# Tuning a minibinder against an Acidobacteriaceae methyltransferase

A tryptophan lies beside a methionine and a tyrosine in a loop of the target, a class I SAM-dependent methyltransferase from Acidobacteriaceae. This loop and a nearby hydrophobic helix form the site for a 66-residue, three-helix minibinder. All structures and binding outcomes here are computational estimates, and none has been measured.

Target sequence, possibly one domain of the protein: MKIEEQLGISYEYTAANHEVSHSYLKPVVDQFLEEVPPHSVILDMGCGNGSFLSLYRHRDWLLHGTDFSTTGIELAKGNYPDINFILGDSQTSAEDLTNQIGPVDVVISTEVIEHLYNPKAFLRTAYSVLKPGGMLVITTPYHGYLKNLALAVTGSMDKHFTVLWDHGHIKFWSAKTLSKAIEEAGFRDIRFKGAGRLPYMWKSMALACRKPL

Starting binder: QVHFTEEEIERNMAYLADNLIAVVAEARAAGDYDITADEALDKLKERAIRNGFTREEYDELYRISQ

Predicted starting complex, target first:
Amino acid sequence: MKIEEQLGISYEYTAANHEVSHSYLKPVVDQFLEEVPPHSVILDMGCGNGSFLSLYRHRDWLLHGTDFSTTGIELAKGNYPDINFILGDSQTSAEDLTNQIGPVDVVISTEVIEHLYNPKAFLRTAYSVLKPGGMLVITTPYHGYLKNLALAVTGSMDKHFTVLWDHGHIKFWSAKTLSKAIEEAGFRDIRFKGAGRLPYMWKSMALACRKPL
Amino acid sequence: QVHFTEEEIERNMAYLADNLIAVVAEARAAGDYDITADEALDKLKERAIRNGFTREEYDELYRISQ
Repeated sequence: MKIEEQLGISYEYTAANHEVSHSYLKPVVDQFLEEVPPHSVILDMGCGNGSFLSLYRHRDWLLHGTDFSTTGIELAKGNYPDINFILGDSQTSAEDLTNQIGPVDVVISTEVIEHLYNPKAFLRTAYSVLKPGGMLVITTPYHGYLKNLALAVTGSMDKHFTVLWDHGHIKFWSAKTLSKAIEEAGFRDIRFKGAGRLPYMWKSMALACRKPL
Repeated sequence: QVHFTEEEIERNMAYLADNLIAVVAEARAAGDYDITADEALDKLKERAIRNGFTREEYDELYRISQ
């Protein structure tokens, strides 16, 4: 069984959890996307099986998705033939993406950057494919001081660090560290929203930022 | 937008950290040995708001905690 088949299967089970996370991620992502005009070009970087991006099929936008998972992209194309899905690999350049779909108005990335060995390269690709003034919207689990203190005091750290999951979370982002990575990639105008059930504390954070004009 | 001075952040963060530990200790004393991190954080937020923080003030302190 190939690694990609295991990742695809694992991603599908994560997509069942993603369906729960969709319920609290989508309202927050929608708030950032309110300012995005009709006919805008949207790229979902790390789209998996396309299920999150598909939630926007009824908007007057041109939707694209990219992921390195062959099984994820095959499922996405089968389920959502009206969306353009592109298989990417670690060698796919921003130039290759731009040649295929042109520069984009918005990049979204939900629950991806915590899995990446090289998040800086991911952010550089997002920056390069965006038009000047384009927007990045990114979500990832939140790991600030009080969250980590609660994990320690309740004895929950092993449960959250995914060490027994081969392709689990390998980066644990705070608002400060994610903002710094985004700024170092060249983005500006960072806005923050917590994503989670009200009235409870958020589970993930969502940041929106702009490529300069 | 909510703004805190550095001194306010230090005091408020110490207050929140102490109360998080207390919330867990109190739950355990009452027989809840299975209190989760999410439940402890929810109880902390409820306590902070009862003790005079606005939701906006609490959420900002939580966001900037490091």

Each variant is built on the best design so far and compared with it. Substitutions are always in the binder, and target residues are identified as such.

## Leu16Met

Leu16, in the binder's first helix, rests against target Leu146. With methionine here, predicted binding is much weaker, and the variant is dropped. No reliable bound arrangement emerges. Methionine is also hydrophobic, so the likely problem is its longer, more flexible shape.

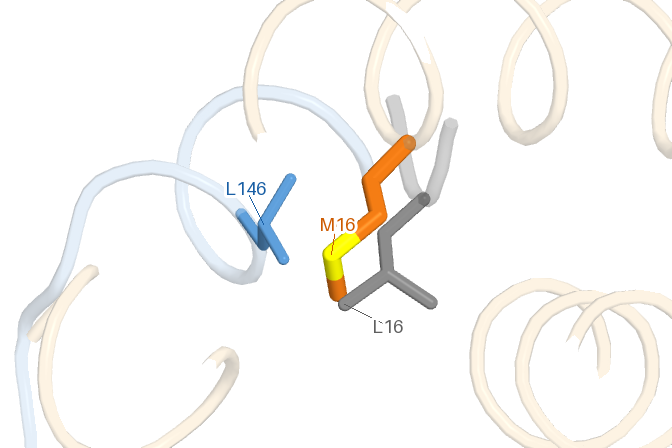
Leu16Met beside target Leu146, with the old side chain gray, the new one orange and the target's residues blue. Throughout, dashed lines are the polar contacts of just the one model drawn; the discussion ignores those that don't recur across predictions.

## Met13Glu/Leu16Tyr/Thr36Ile/Gln66Tyr

Met13 contacts target Tyr145 and Leu146, and Leu16 shares the latter. Thr36 grazes target Thr154, while Gln66 hydrogen-bonds to target Lys176. The variant badly underperforms in silico and is discarded. The model cannot place it with confidence. Charge and bulk against a hydrophobic patch are plausible causes, but no single substitution can be blamed.

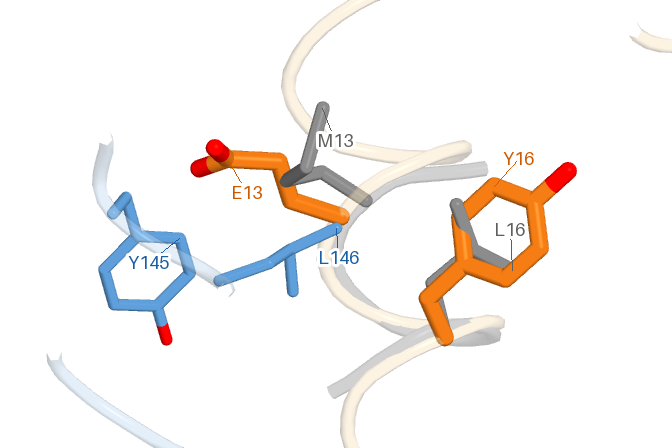
Met13Glu and Leu16Tyr near target Tyr145 and Leu146, with the variant laid onto the earlier pose.

## Tyr62Glu

Tyr62, in the third helix, lies against target Tyr142, Leu146, Met201 and Trp202, and its backbone hydrogen-bonds to that tyrosine. Glutamate makes predicted binding far weaker, so tyrosine stays. No dependable complex forms, probably because a carboxylate cannot replace a broad ring among these largely nonpolar neighbors.

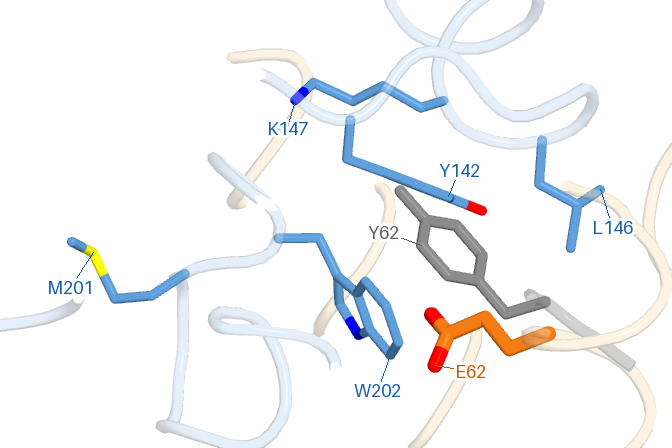
Tyr62Glu among target Tyr142, Leu146, Lys147, Met201 and Trp202.

## Lys45Glu

Lys45, in the second helix, touches target Met201. After this charge reversal, predicted binding is stronger, and the variant becomes the best design so far.

The binder shifts, and Glu45 lies against target Arg197 and Leu198, hydrogen-bonding to the leucine's backbone. A carboxylate can accept a bond from a backbone NH, which lysine cannot, and it probably suits the nearby arginine's positive charge. Binder Asp38 also gains a bond to target Arg197, and Met13 reaches target Tyr200, while Tyr62 loses its bond to target Tyr142.

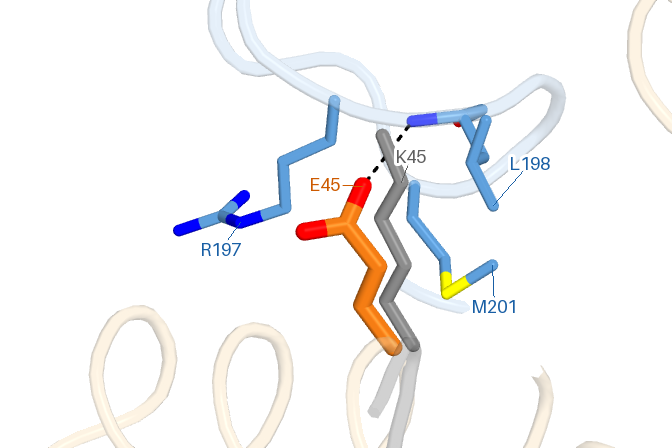
Lys45Glu with target Arg197, Leu198 and Met201, the old binder laid onto the new pose.

## Met13Thr/Leu61Ile/Ser65Tyr/Gln66Asp

Met13 now touches target Leu146 and Tyr200, and Leu61 also rests on Tyr200. Ser65 and Gln66 have no steady partners. Predicted binding is essentially unchanged, and the substitutions are not kept.

The pose moves again. Thr13 meets target Tyr145, while Ile61, Tyr65 and Asp66 make little or no contact. Binder Phe4 and Asn12 pick up target Tyr200, perhaps offsetting contacts lost by Tyr58 and Tyr62.

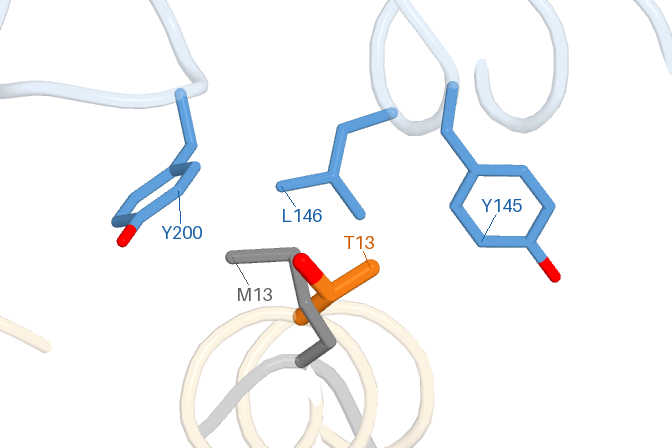
Met13Thr near target Tyr145, Leu146 and Tyr200.

## Leu16Ile/Ala17Ser/Leu41Arg/Leu61Tyr

Leu16 and Ala17 face the target helix around Leu146, and Leu61 contacts target Tyr200. Leu41 spans target Leu146, Lys147, Ala150 and Arg197. This combination underperforms heavily in silico and is set aside. It has no credible docked position. Arg41 would put positive charge beside a target lysine and arginine, although the other substitutions may contribute too.

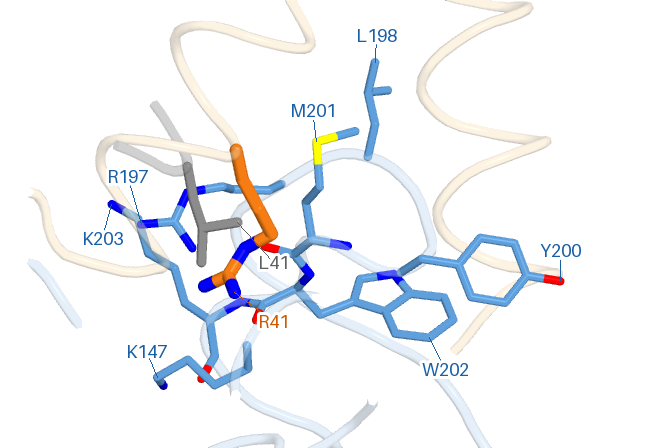
Leu41Arg near target Lys147, Arg197, Leu198 and Tyr200 through Lys203, with the variant laid onto the earlier pose.

## Ala40Leu

Ala40, in the second helix, only brushes target Thr154. Predicted binding is much weaker with leucine, so alanine remains.

Leu40 does reach target Ala150 and Thr154, but binder Val24 loses its contact with Thr154, and Arg28 loses its bond to that residue's backbone. The larger side chain seems to crowd out its neighbors, showing how an added contact can come at a net cost.

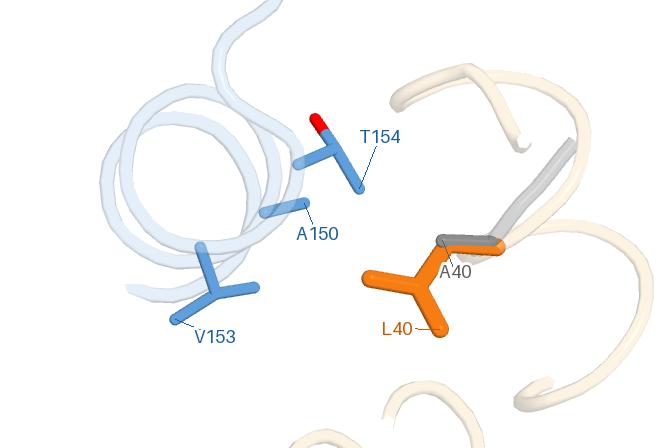
Ala40Leu beside target Ala150, Val153 and Thr154.

## Val24Met

Val24, in the first helix, sits against target Val153 and Thr154. The methionine variant falls far behind in predicted binding and is rejected. Its placement on the target is uncertain. A compact side chain may be all that fits at this end of the target helix.

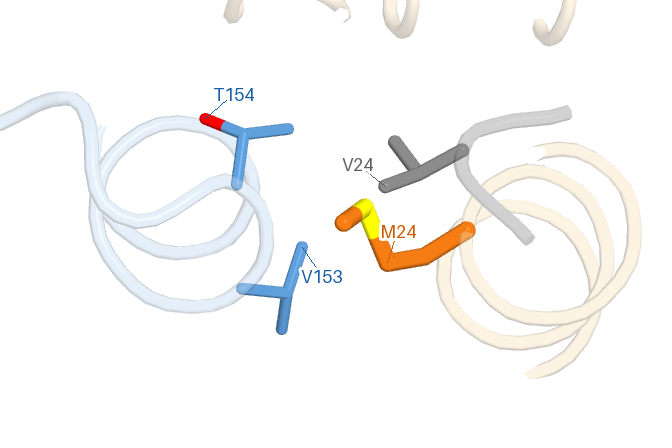
Val24Met next to target Val153 and Thr154.

## Leu16Ile/Arg28Tyr/Leu41Val/Glu45Asp

Leu16 and Leu41 both contact target Leu146, with Leu41 extending to Arg197. Arg28 hydrogen-bonds to the backbone of target Val153 and Thr154, and Glu45 to that of target Leu198. Predicted binding is far weaker, and nothing carries forward.

The model finds no convincing pose. Valine and aspartate shorten the reach toward the target, and tyrosine lacks arginine's multiple hydrogen-bond donors, but these possible causes cannot be separated.

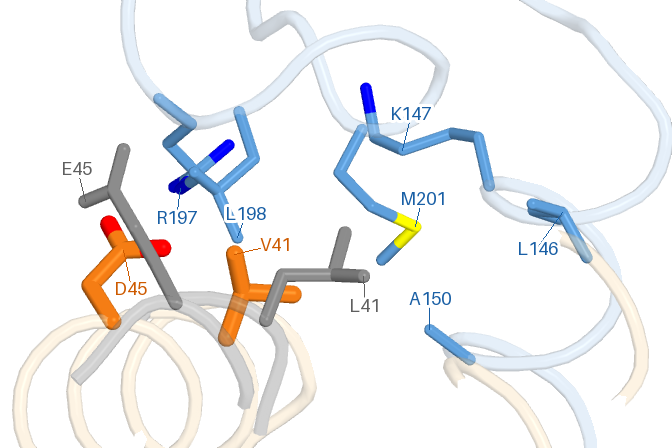
Leu41Val and Glu45Asp with target Leu146, Lys147, Ala150, Arg197, Leu198 and Met201.

## Leu20Ile

Leu20, in the first helix, covers target Leu149 and Ala150. Isoleucine performs about equally in silico, and leucine is retained. Ile20 keeps both contacts and adds target Leu146, suggesting that this spot tolerates either branching pattern.

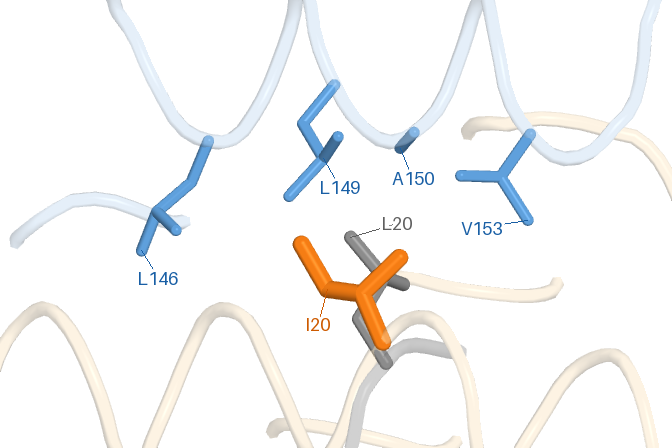
Leu20Ile against target Leu146, Leu149, Ala150 and Val153.

## Gln66Trp

Gln66, the binder's last residue, has no consistent target contact in the current pose. The tryptophan variant outperforms in silico and becomes the best design so far.

Trp66 lies against target Tyr145 and Tyr200 and forms a backbone-to-backbone hydrogen bond with Tyr145. Its large ring probably helps anchor a loose terminus to the two aromatics. Meanwhile, binder Tyr58 trades target Leu198 and Met201 for Tyr200.

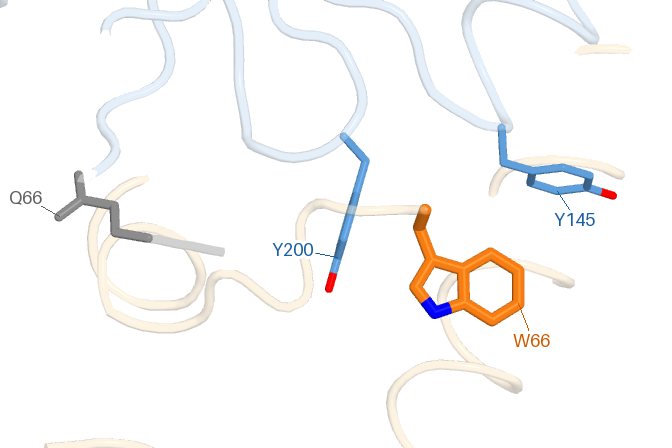
Gln66Trp with target Tyr145 and Tyr200, the old binder laid onto the new pose.

## Tyr58Phe

Tyr58, in the third helix, contacts target Pro199 and Tyr200. Removing its hydroxyl gives weaker predicted binding, so the variant is not adopted.

Phe58 settles against target Leu198, Pro199 and Met201, while binder Trp66 loses both its packing and its hydrogen bond with target Tyr145. The rearrangement may cost more at the terminus than it gains at the loop.

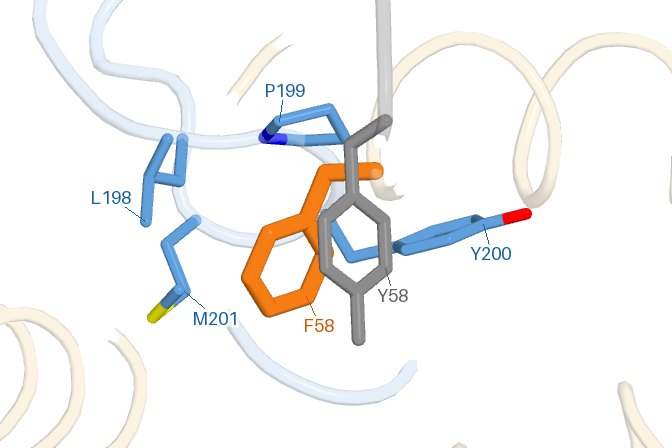
Tyr58Phe beside target Leu198, Pro199, Tyr200 and Met201.

## Ala14Arg

Ala14 sits in the first helix without a steady target partner. Arginine leaves predicted binding about level and is not kept. It finds no partner either, which likely explains the indifference.

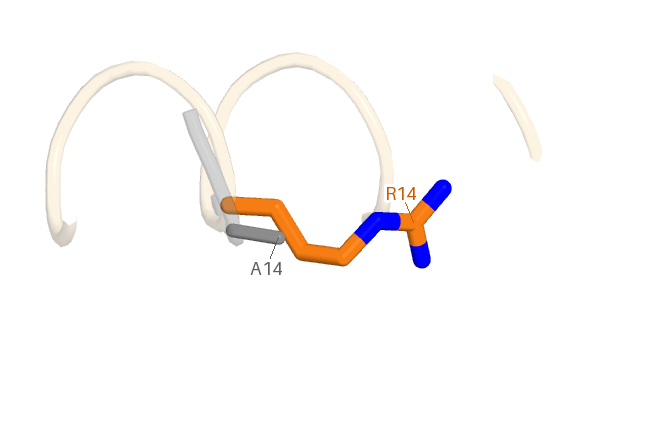
Ala14Arg, with no target residue close enough to draw.

## His3Tyr

His3, in the binder's opening loop, makes no lasting contact with the target. Predicted binding is much the same with tyrosine, so histidine stays. The new ring also remains outside the interface, where it presumably has little influence.

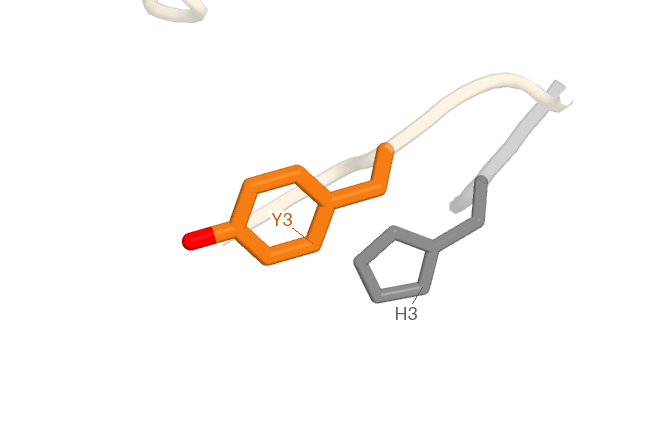
His3Tyr, with no target residue near enough to show.

## His3Lys/Tyr58Phe/Ile64Ala/Trp66Gln

His3 is off the interface, and Tyr58 touches target Pro199 and Tyr200. Ile64 contacts target Ala175, Phe192 and Trp202, while Trp66 holds target Tyr145 and Tyr200. Together the substitutions outperform in silico, giving a new best design so far.

Lys3, Ala64 and Gln66 have no steady contacts, but Phe58 spans target Leu198 through Met201. Binder Leu41 and Glu45 gain target Met201, and Tyr62 gains target Tyr200. Those three gains also appeared with Tyr58Phe alone, which underperformed in silico, so they do not explain the result. Phenylalanine may fit better without bulky residues at 64 and 66, but no one substitution can take the credit.

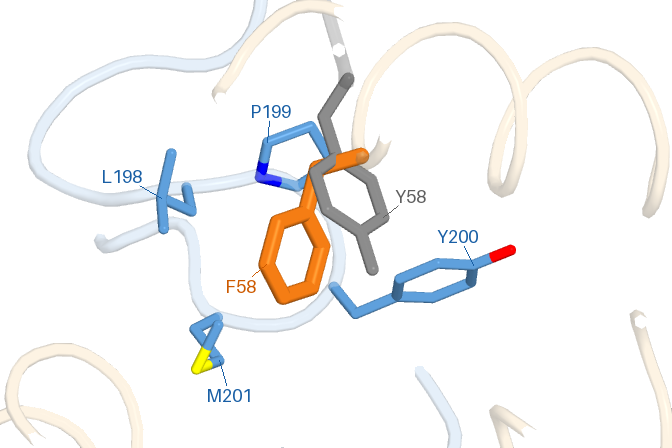
Tyr58Phe along target Leu198, Pro199, Tyr200 and Met201.

## Glu45Lys

Glu45 contacts target Arg197, Leu198 and Met201 and bonds to the Leu198 backbone. Restoring lysine makes predicted binding much weaker, so glutamate stays.

Lys45 keeps only target Met201, and the binder shifts, regaining some of its starting contacts. Swaps in both directions now support the inference that a negative hydrogen-bond acceptor suits this part of the loop.

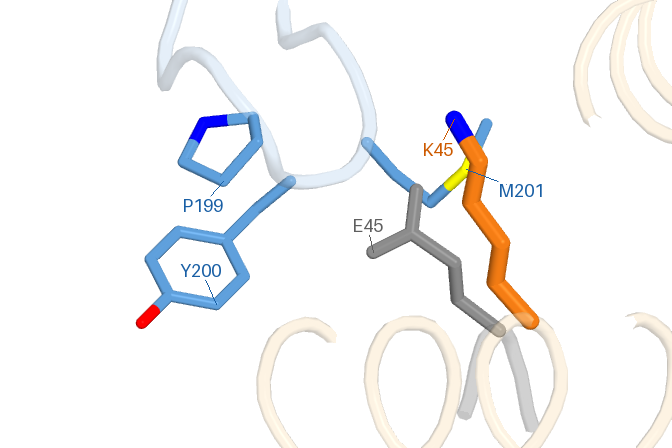
Glu45Lys near target Pro199, Tyr200 and Met201, the old binder laid onto the new pose.

## Ala40Lys

Ala40 still makes only glancing contact with target Thr154. With lysine, the variant severely underperforms in silico and is discarded. No trustworthy pose is found. Since uncharged leucine also fares poorly here, size is the simplest shared explanation.

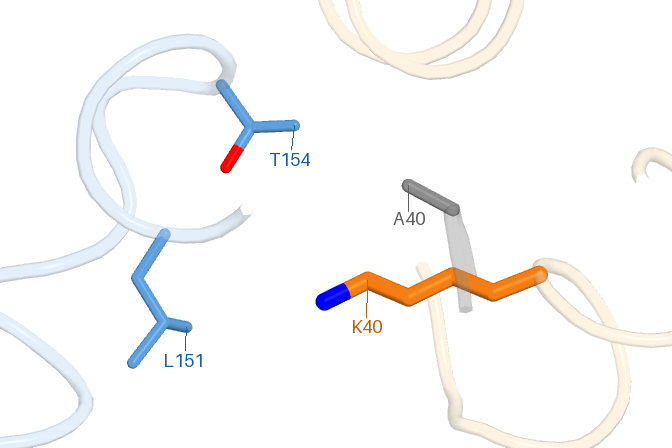
Ala40Lys beside target Leu151 and Thr154.

## The resulting design

The best design overall carries His3Lys/Lys45Glu/Tyr58Phe/Ile64Ala, with position 66 back at glutamine. Its predicted binding is far stronger than the starting binder's, and its interface is modelled with confidence.

Final binder: QVKFTEEEIERNMAYLADNLIAVVAEARAAGDYDITADEALDKLEERAIRNGFTREEFDELYRASQ

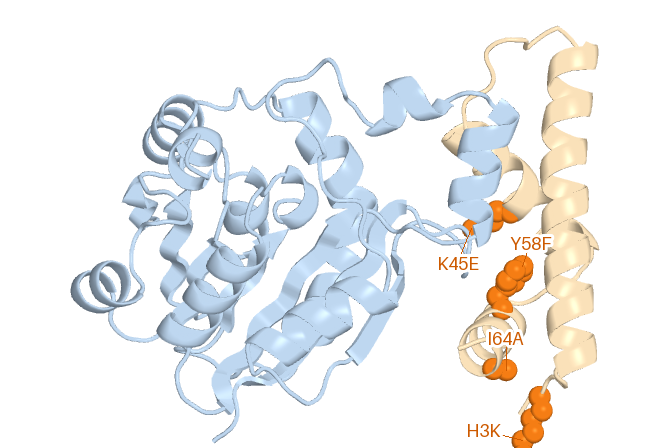
The final complex, with the target pale blue, the binder pale orange and side chains that differ from the start as orange spheres.

## What this target wants from a binder

Along the target helix from Tyr145 to Thr154, the predictions favor closely fitting hydrophobic side chains: Leu16, leucine or isoleucine at 20, Val24 and a small Ala40. Met13 and Leu41 bridge this helix and the target loop, while Arg28 bonds to the backbone of target Val153.

Near target Arg197, they favor acidic residues. Glu45 bonds to the target Leu198 backbone, and binder Asp38 and Asp42 form salt bridges with the arginine. Across target Leu198 to Trp202, they favor aromatic rings at binder positions 58 and 62, although the choice of phenylalanine or tyrosine at 58 depends on the surrounding sequence.

The predictions argue against lysine at 45, glutamate at 62, larger residues at 40, and methionine at 16 or 24. Single substitutions away from the interface, at 3 and 14, make little computed difference.